# A minibinder against the Smg homolog of a Chlorobiota bacterium

A loop proline, lying beside the hydrophobic side chains of neighboring helices, marked the site addressed on the target, the protein Smg homolog from a Chlorobiota bacterium. All complexes described here were modelled, and their binding outcomes were predicted rather than measured.

Target sequence: MFMYERIIKIIAEFLQHMQISGQPSGDKLQELERRGFTVVEISTALSWIAERIEAGNLIIRSQTSETSFKHRILNDIEKEVFSPEAWGLLVQYQELGILKQEHIEQIIDRGTLMNLYQADIHALSLLIIAIMFHQPESNHSMYRLLLQADERIH

Starting binder, 93 residues: STKESGEFVLQLFLRVLDALIAAGGESVKEYKELYKIVKKILKEDNDDDEMYKKMKKIRKKVNKLFEKNKDTDDAENIIAMLQPLRFFFVINN

Computed backbone of the complex, before any changes:
């Protein structure tokens, strides 16, 4: 698992936990440490969340009941791009506020342009990383570098 | 609640302070003092307002430690304490 994938996983788990309970807990900290996440990775995830809340780009909502969420409906061509598990992850990240609707559209467009077929969670993680952590002005170069790192035996 | 998020951040602090103390830098005595303060706060039954006030005091102490140590090998670990503090104040504002 690449370092950014670990940080995204921490972000998602914190946001999910806070939506259910409203609070981070010491039990969650111990769980993350047992799974080998470092203090630096955890602190980085908290910093990402704080920055987005301060910018008004993330709102943590307490949910006490099932929320009907309208998600994008894929056409037949688009359904071939994503595995069902990978699409479910995108919907979850949108519900958590990690991804906005425009980000979902960008991922669909990019996956189609790249001729992805049943893209798995790992392939989508690379696209999600590019969106969440802002590519420099040379987005093509950084995006290609992230894809090459994924292709390495690891 | 403010109390619960404060306790989470302070638990993370204990991990960072342990690493700083083990490294044995020039400010190890100050790290041990802060460690005792954090342990005391975690043992107390603070309500949300008391926790918020104590976290403001902790932020001042961590900022002073950063300014003193920003040019040393300890700086990265001290930043790892500043980031959870930022999170605390953002979610409890």
């Amino acid at each position: 698992m690449f370092m950014y994938e670990r940080i995204i996983k921490i972000i998602a788990e914190f946001l999910q936990h806070m939506q259910i309970s409203g609070q981070p807990s010491g039990d969650k900290l111990q769980e993350l440490e047992r799974r080998g996440f470092t203090v630096v990775e955890i602190s980085t995830a908290l910093s990402w969340i704080a920055e987005r809340i301060e910018a008004g780009n993330l709102i943590i909502r307490s949910q006490t009941s099932e929320t009907s969420f309208k998600h994008r409906i894929l056409n037949d061509i688009e359904k071939e791009v994503f595995s069902p598990e990978a699409w479910g992850l995108l919907v979850q990240y949108q519900e958590l506020g990690i991804l906005k609707q425009e980000h979902i559209e960008q991922i669909i467009d990019r996956g189609t342009l790249m001729n992805l077929y049943q893209a798995d969670i790992h392939a989508l993680s690379l696209l999600i990383i590019a969106i969440m952590f802002h590519q420099p002005e040379s987005n093509h170069s950084m995006y290609r570098l992230l894809l090459q790192a994924d292709e390495r035996i690891h | 609640s403010t109390k619960e998020s404060g306790e989470f951040v302070l638990q993370l602090f204990l991990r960072v302070l342990d690493a700083l103390i083990a490294a044995g830098g020039e400010s190890v005595k100050e790290y041990k003092e802060l460690y005792k303060i954090v342990k005391k706060i975690l043992k107390e039954d603070n309500d949300d307002d008391e926790m918020y006030k104590k976290m403001k005091k902790i932020r001042k102490k961590v900022n002073k430690l950063f300014e003193k140590n920003k040019d040393t090998d300890d700086a990265e670990n001290i930043i790892a304490m500043l980031q959870p503090l930022r999170f605390f104040f953002v979610i409890n504002n």

That proline, target Pro24, met binder Ser5, Phe8 and Phe87. Along the binder's first helix, Phe8, Leu12 and Arg15 lay against target Leu29, with Arg15 also forming a salt bridge to target Glu33. The binder's fourth helix followed a target helix from Ser43 to Glu54. Each step modified the parent, meaning the best design up to then.

## Step 1: S5N/V16L

S5N/V16L was predicted to bind more weakly than the parent and was dropped. Binder Ser5 had rested against target Pro24, whereas the larger asparagine only grazed that loop. Position 16 stayed at the fringe of target Val39. The poorer loop fit may have outweighed new contacts elsewhere, including a hydrogen bond from binder Glu4 to target Gln23.

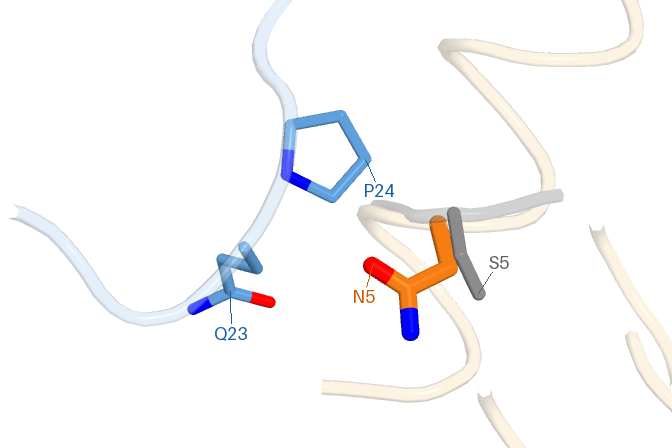
S5N near target Gln23 and Pro24, with the old binder laid onto the new pose (old side chain gray, new orange, target blue). In every panel, a dashed line is a polar contact in that particular model; some don't hold up in repeat predictions, and the text doesn't count them.

## Step 2: Q11K/F13I/N63R/Q83R

Q11K/F13I/N63R/Q83R was predicted to be neutral, and the parent stayed. Binder Arg83 lay against target Ser43 and Ser47 as glutamine had, suggesting that either long polar side chain suited these serines. Binder Lys11 remained peripheral, and positions 13 and 63 made no lasting contact.

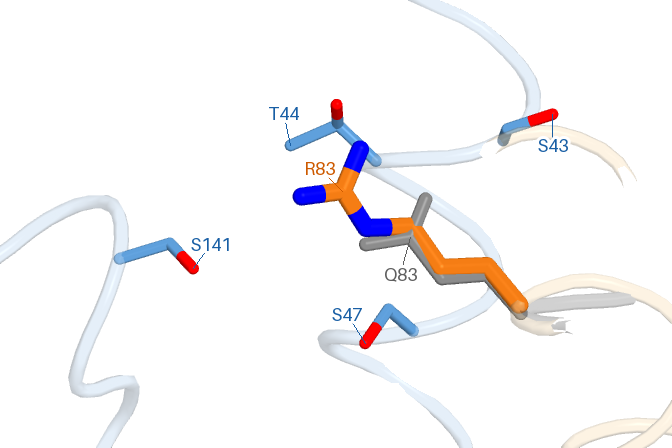
Q83R beside target Ser43, Thr44 and Ser47.

## Step 3: L12Y/F87H

L12Y/F87H came out far behind in the prediction, with no reliable placement of the binder. Binder Leu12 had touched target Leu29 and Val39, while Phe87 had covered target Met18, Pro24, Leu46 and Ile49. Both substitutions brought polar groups to nonpolar surfaces, so either could have been responsible.

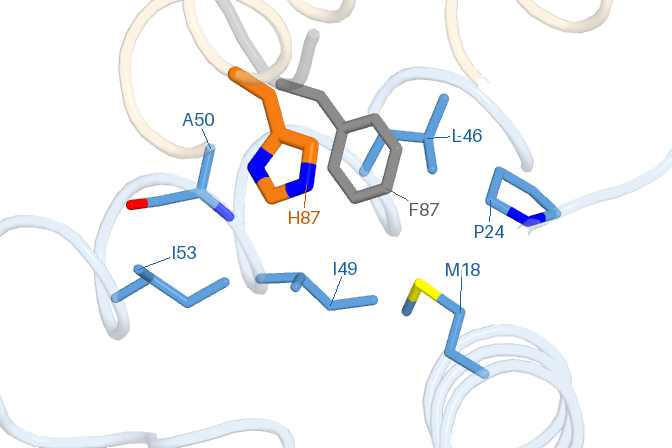
F87H laid onto the parent's pose, among target Met18, Pro24, Leu46 and Ile49.

## Step 4: S1T/F8I

With S1T/F8I, the modelled interaction became much weaker, and no dependable complex emerged. Binder Ser1 had merely brushed target Gln23, but Phe8 had nestled among target Phe14, Pro24, Ser25, Leu29 and Leu46. Exchanging that broad ring for a shorter, branched side chain was the likelier cause.

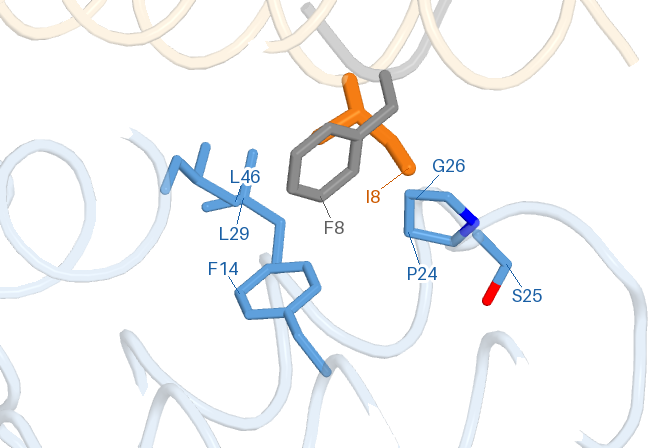
F8I among target Phe14, Pro24, Leu29 and Leu46.

## Step 5: E4K/F8W/R86Y/F87P

E4K/F8W/R86Y/F87P was far less likely to bind, by the model, and its position was uncertain. Tryptophan enlarged the binder's ring at position 8, and tyrosine removed the charge that had paired Arg86 with target Glu54. Proline took away the Phe87 ring and may have distorted the fourth helix. These effects could not be separated.

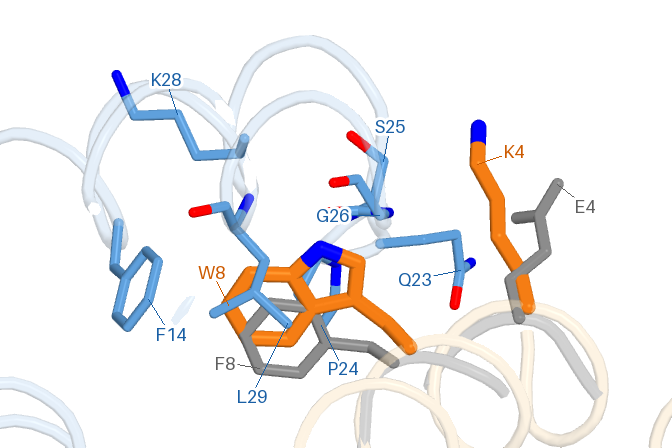
F8W and E4K laid onto the parent's pose, near target Phe14, Gln23, Pro24 and Leu29.

## Step 6: F8W/R86M/V90Y/I91A

F8W/R86M/V90Y/I91A was predicted to be strongly deleterious, leaving no trustworthy arrangement. Methionine could not preserve the salt bridge to target Glu54. Crowding was also plausible, both from binder Trp8 and from tyrosine where the compact Val90 had met target Ala50, Ile53 and Glu54.

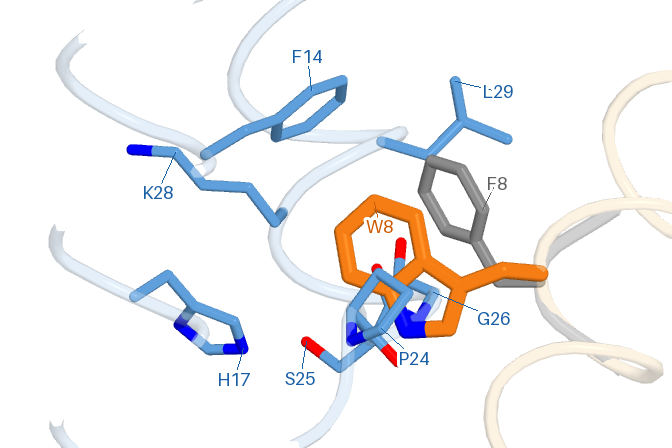
F8W laid onto the parent's pose, near target Phe14, His17, Pro24 and Leu29.

## Step 7: F8L/L12A/R15N/Q83M

The prediction put F8L/L12A/R15N/Q83M far behind the parent, without a clear binding mode. Binder positions 8, 12 and 15 all shrank, probably uncovering the hydrophobic surface around target Leu29. Asparagine also lacked a charge for target Glu33, and methionine offered little hydrogen bonding to the target's serines.

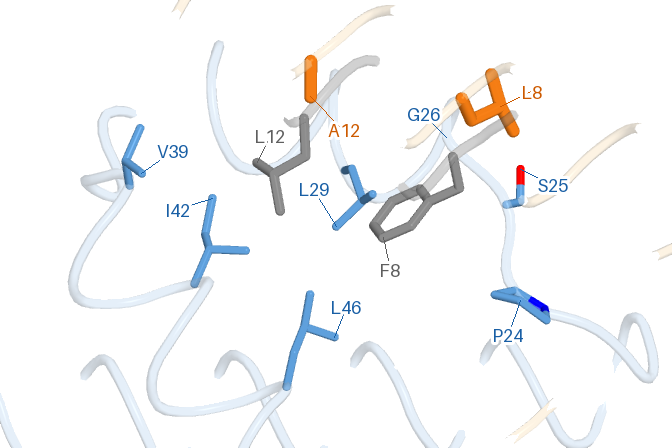
F8L and L12A facing target Pro24, Leu29, Val39 and Leu46.

## Step 8: Q11K/L12F/R86Q/V90H

Q11K/L12F/R86Q/V90H was predicted to bind much more weakly and could not be placed with confidence. Rings replaced aliphatic side chains at binder positions 12 and 90, perhaps holding the helices off the target, while glutamine gave up the charge opposite target Glu54. The starting design remained the parent.

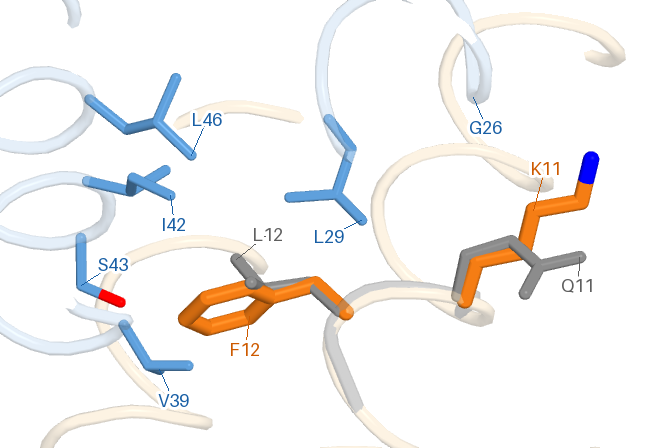
L12F and Q11K laid onto the parent's pose, near target Gly26, Leu29, Val39 and Ile42.

## Step 9: E4K/Q83K

E4K/Q83K came out ahead in the prediction and became the parent. Binder Lys83 kept the contacts with target Ser43 and Ser47 and added a hydrogen bond to Thr44, whose hydroxyl suited an amino group. Binder Lys4 settled against target Gln23. Elsewhere, binder Val16 closed on target Val39, and binder Arg86 gained a salt bridge to target Glu51. Either substitution could have supplied the benefit.

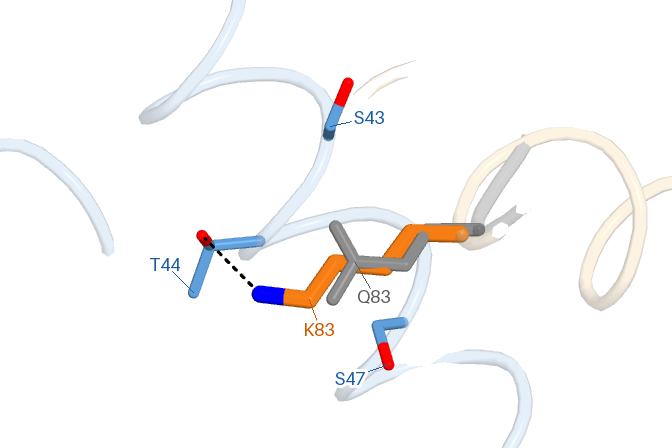
Q83K beside target Ser43, Thr44 and Ser47.

## Step 10: F8L/L12E/K83Y/V90L

The modelled interaction weakened sharply with F8L/L12E/K83Y/V90L, and the binder's orientation became uncertain. Glutamate put a charge where binder Leu12 had met target Leu29, Val39 and Ile42, probably a costly place to shed water. The binder also lost its Phe8 ring and the lysine that had bonded to target Thr44.

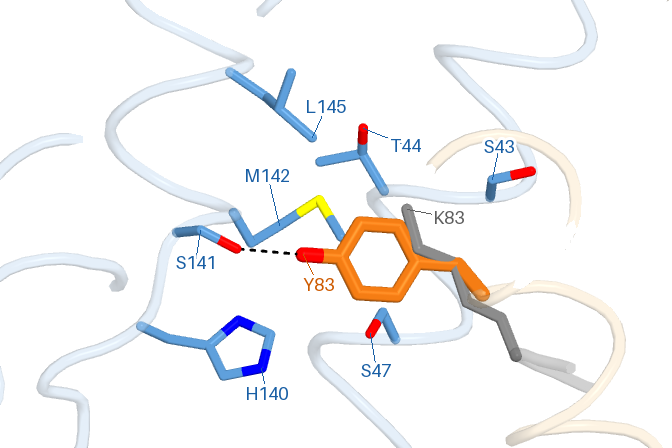
K83Y near target Ser43, Thr44, Ser47 and Ser141.

## Step 11: S5T/F13I/D47T/N77L

S5T/F13I/D47T/N77L was predicted to bind more tightly, and all four substitutions were carried forward. Binder Thr5 stayed against target Pro24, offering an extra methyl group to its nonpolar ring, and binder Leu77 just reached target Val40. Binder positions 13 and 47 had no stable contact, while Arg15 drew away from target Val39. These small differences did not clearly explain the gain.

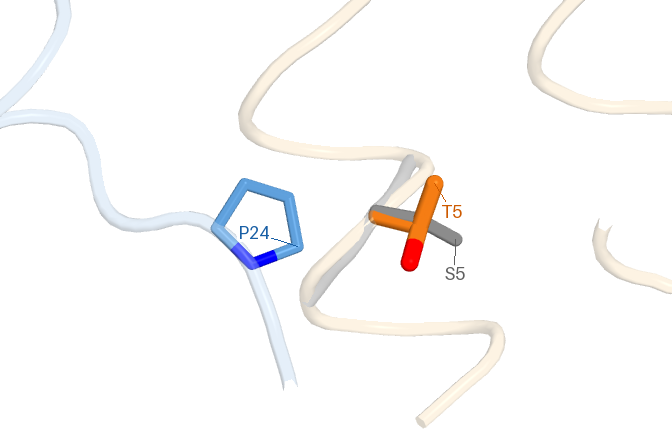
S5T beside target Pro24.

## Step 12: K4E/Q11E/V16A/T47D

K4E/Q11E/V16A/T47D came out about level in the prediction and was not kept. Binder Glu4 hydrogen-bonded to target Gln23, while Ser1 lost a hydrogen bond there. The smaller Ala16 loosened the binder's contact with target Val39. Gains and losses may have cancelled, and position 4 appeared to tolerate either charge beside the neutral glutamine.

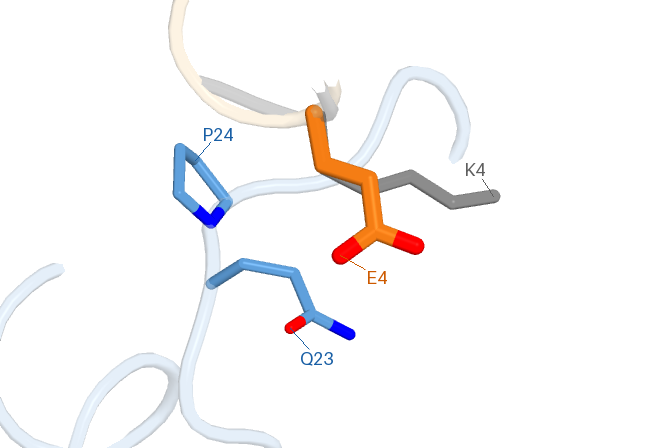
K4E beside target Gln23 and Pro24.

## Step 13: F8Y/R15F

By the model, F8Y/R15F was much less likely to bind, and no convincing complex formed. Tyrosine added a hydroxyl to the binder ring lying against target Phe14 and Leu29, while phenylalanine removed the charged partner of target Glu33. Burying the hydroxyl, losing the salt bridge, or both could have accounted for the result.

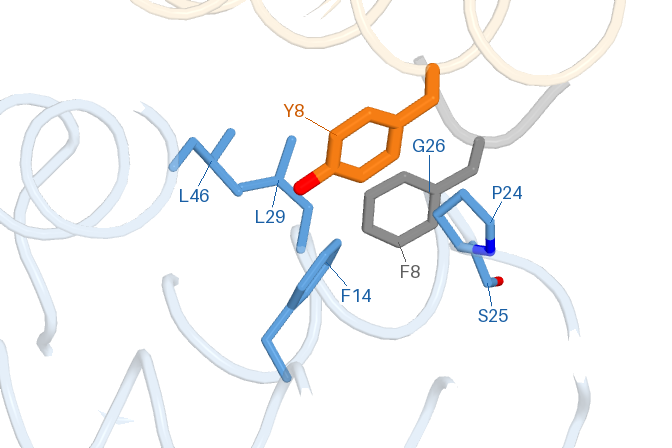
F8Y among target Phe14, Pro24, Leu29 and Leu46.

## Step 14: L12R/R15M

L12R/R15M was predicted to be highly deleterious, with no reliable geometry. The pair effectively moved the binder's positive charge back one helical turn, from beside target Glu33 to the hydrophobic patch of Leu29, Val39 and Ile42. This probably left both surfaces poorly matched.

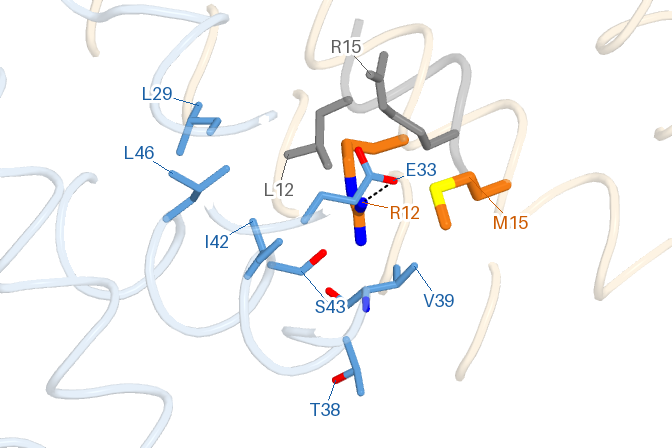
L12R and R15M facing target Leu29, Glu33, Val39 and Ile42.

## Step 15: R15E/E76L

R15E/E76L fell behind the parent in the prediction. Binder Glu15 touched target Val39 but sat close to Glu33, turning a salt bridge into a likely repulsion. Binder Leu76 found target Gln148, while binder Phe87 lost contact with target Ala50. The charge reversal was the simplest explanation, though it was not tested alone.

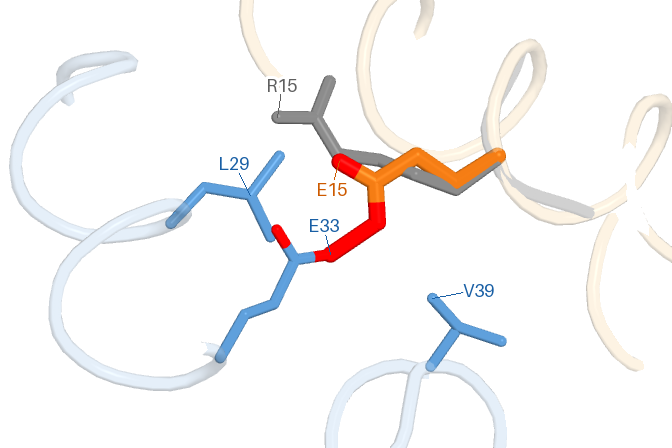
R15E near target Leu29, Glu33 and Val39, with the old binder laid onto the new pose.

## Step 16: S1L/V16I/K83E/I91Q

Much weaker binding was predicted for S1L/V16I/K83E/I91Q. Binder Leu1 still touched target Gln23 but lost serine's hydrogen bonds, and binder Glu83 no longer bonded to target Thr44. Positions 16 and 91 changed little in their contacts, but binder Thr5 left target Pro24 and the Phe87 ring switched partners. The lost hydrogen bonds may have helped to align the interface.

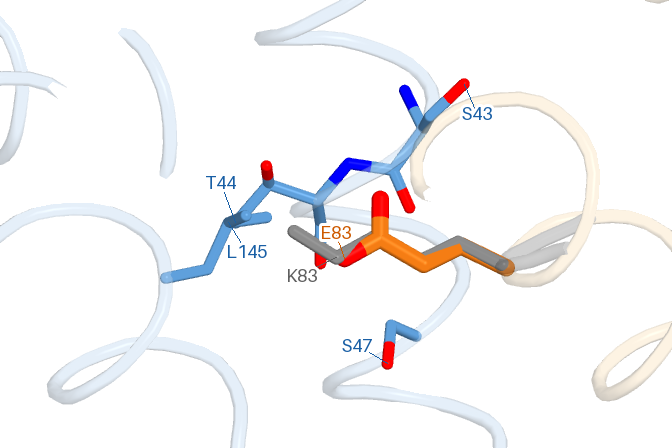
K83E near target Ser43, Thr44 and Ser47, with the old binder laid onto the new pose.

## The resulting design

The best design came from step 11 and carried E4K/S5T/F13I/D47T/N77L/Q83K. It came out far ahead of the start in the prediction, with a confidently modelled interface.

Final sequence: STKKTGEFVLQLILRVLDALIAAGGESVKEYKELYKIVKKILKEDNTDDEMYKKMKKIRKKVNKLFEKNKDTDDAELIIAMLKPLRFFFVINN

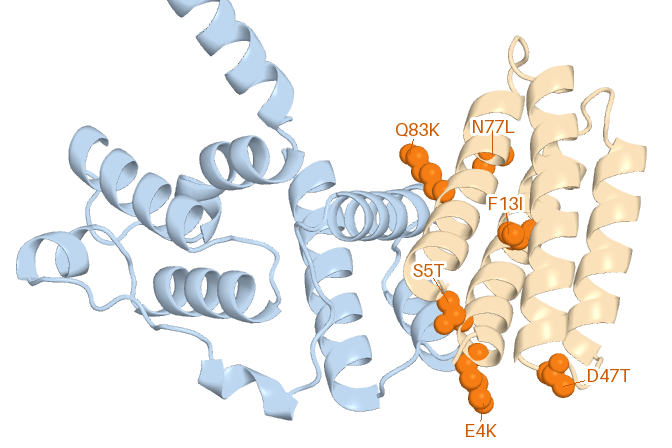
The final complex, with the target pale blue, the binder pale orange and side chains that differ from the start as orange spheres.

## What the predictions favored

The predictions favored a hydrophobic binder core: Phe8 against target Phe14, Pro24 and Leu29; Leu12 against target Leu29, Val39 and Ile42; Phe87 against target Leu46 and Ile49; and a compact Val90 against target Ala50 and Ile53. Every variant that altered this core fared far worse, although each carried several substitutions.

Around the core, they favored binder Arg15 and Arg86 opposite target Glu33 and Glu54, and hydrogen bonds from binder Ser1, Lys83 and the Ala80 backbone to target Gln23, Thr44 and Ser43, respectively. A small residue such as threonine suited binder position 5. The changes to avoid, by the model, were resizing the core side chains, making them polar or charged, and placing acidic residues at binder positions 15 or 83.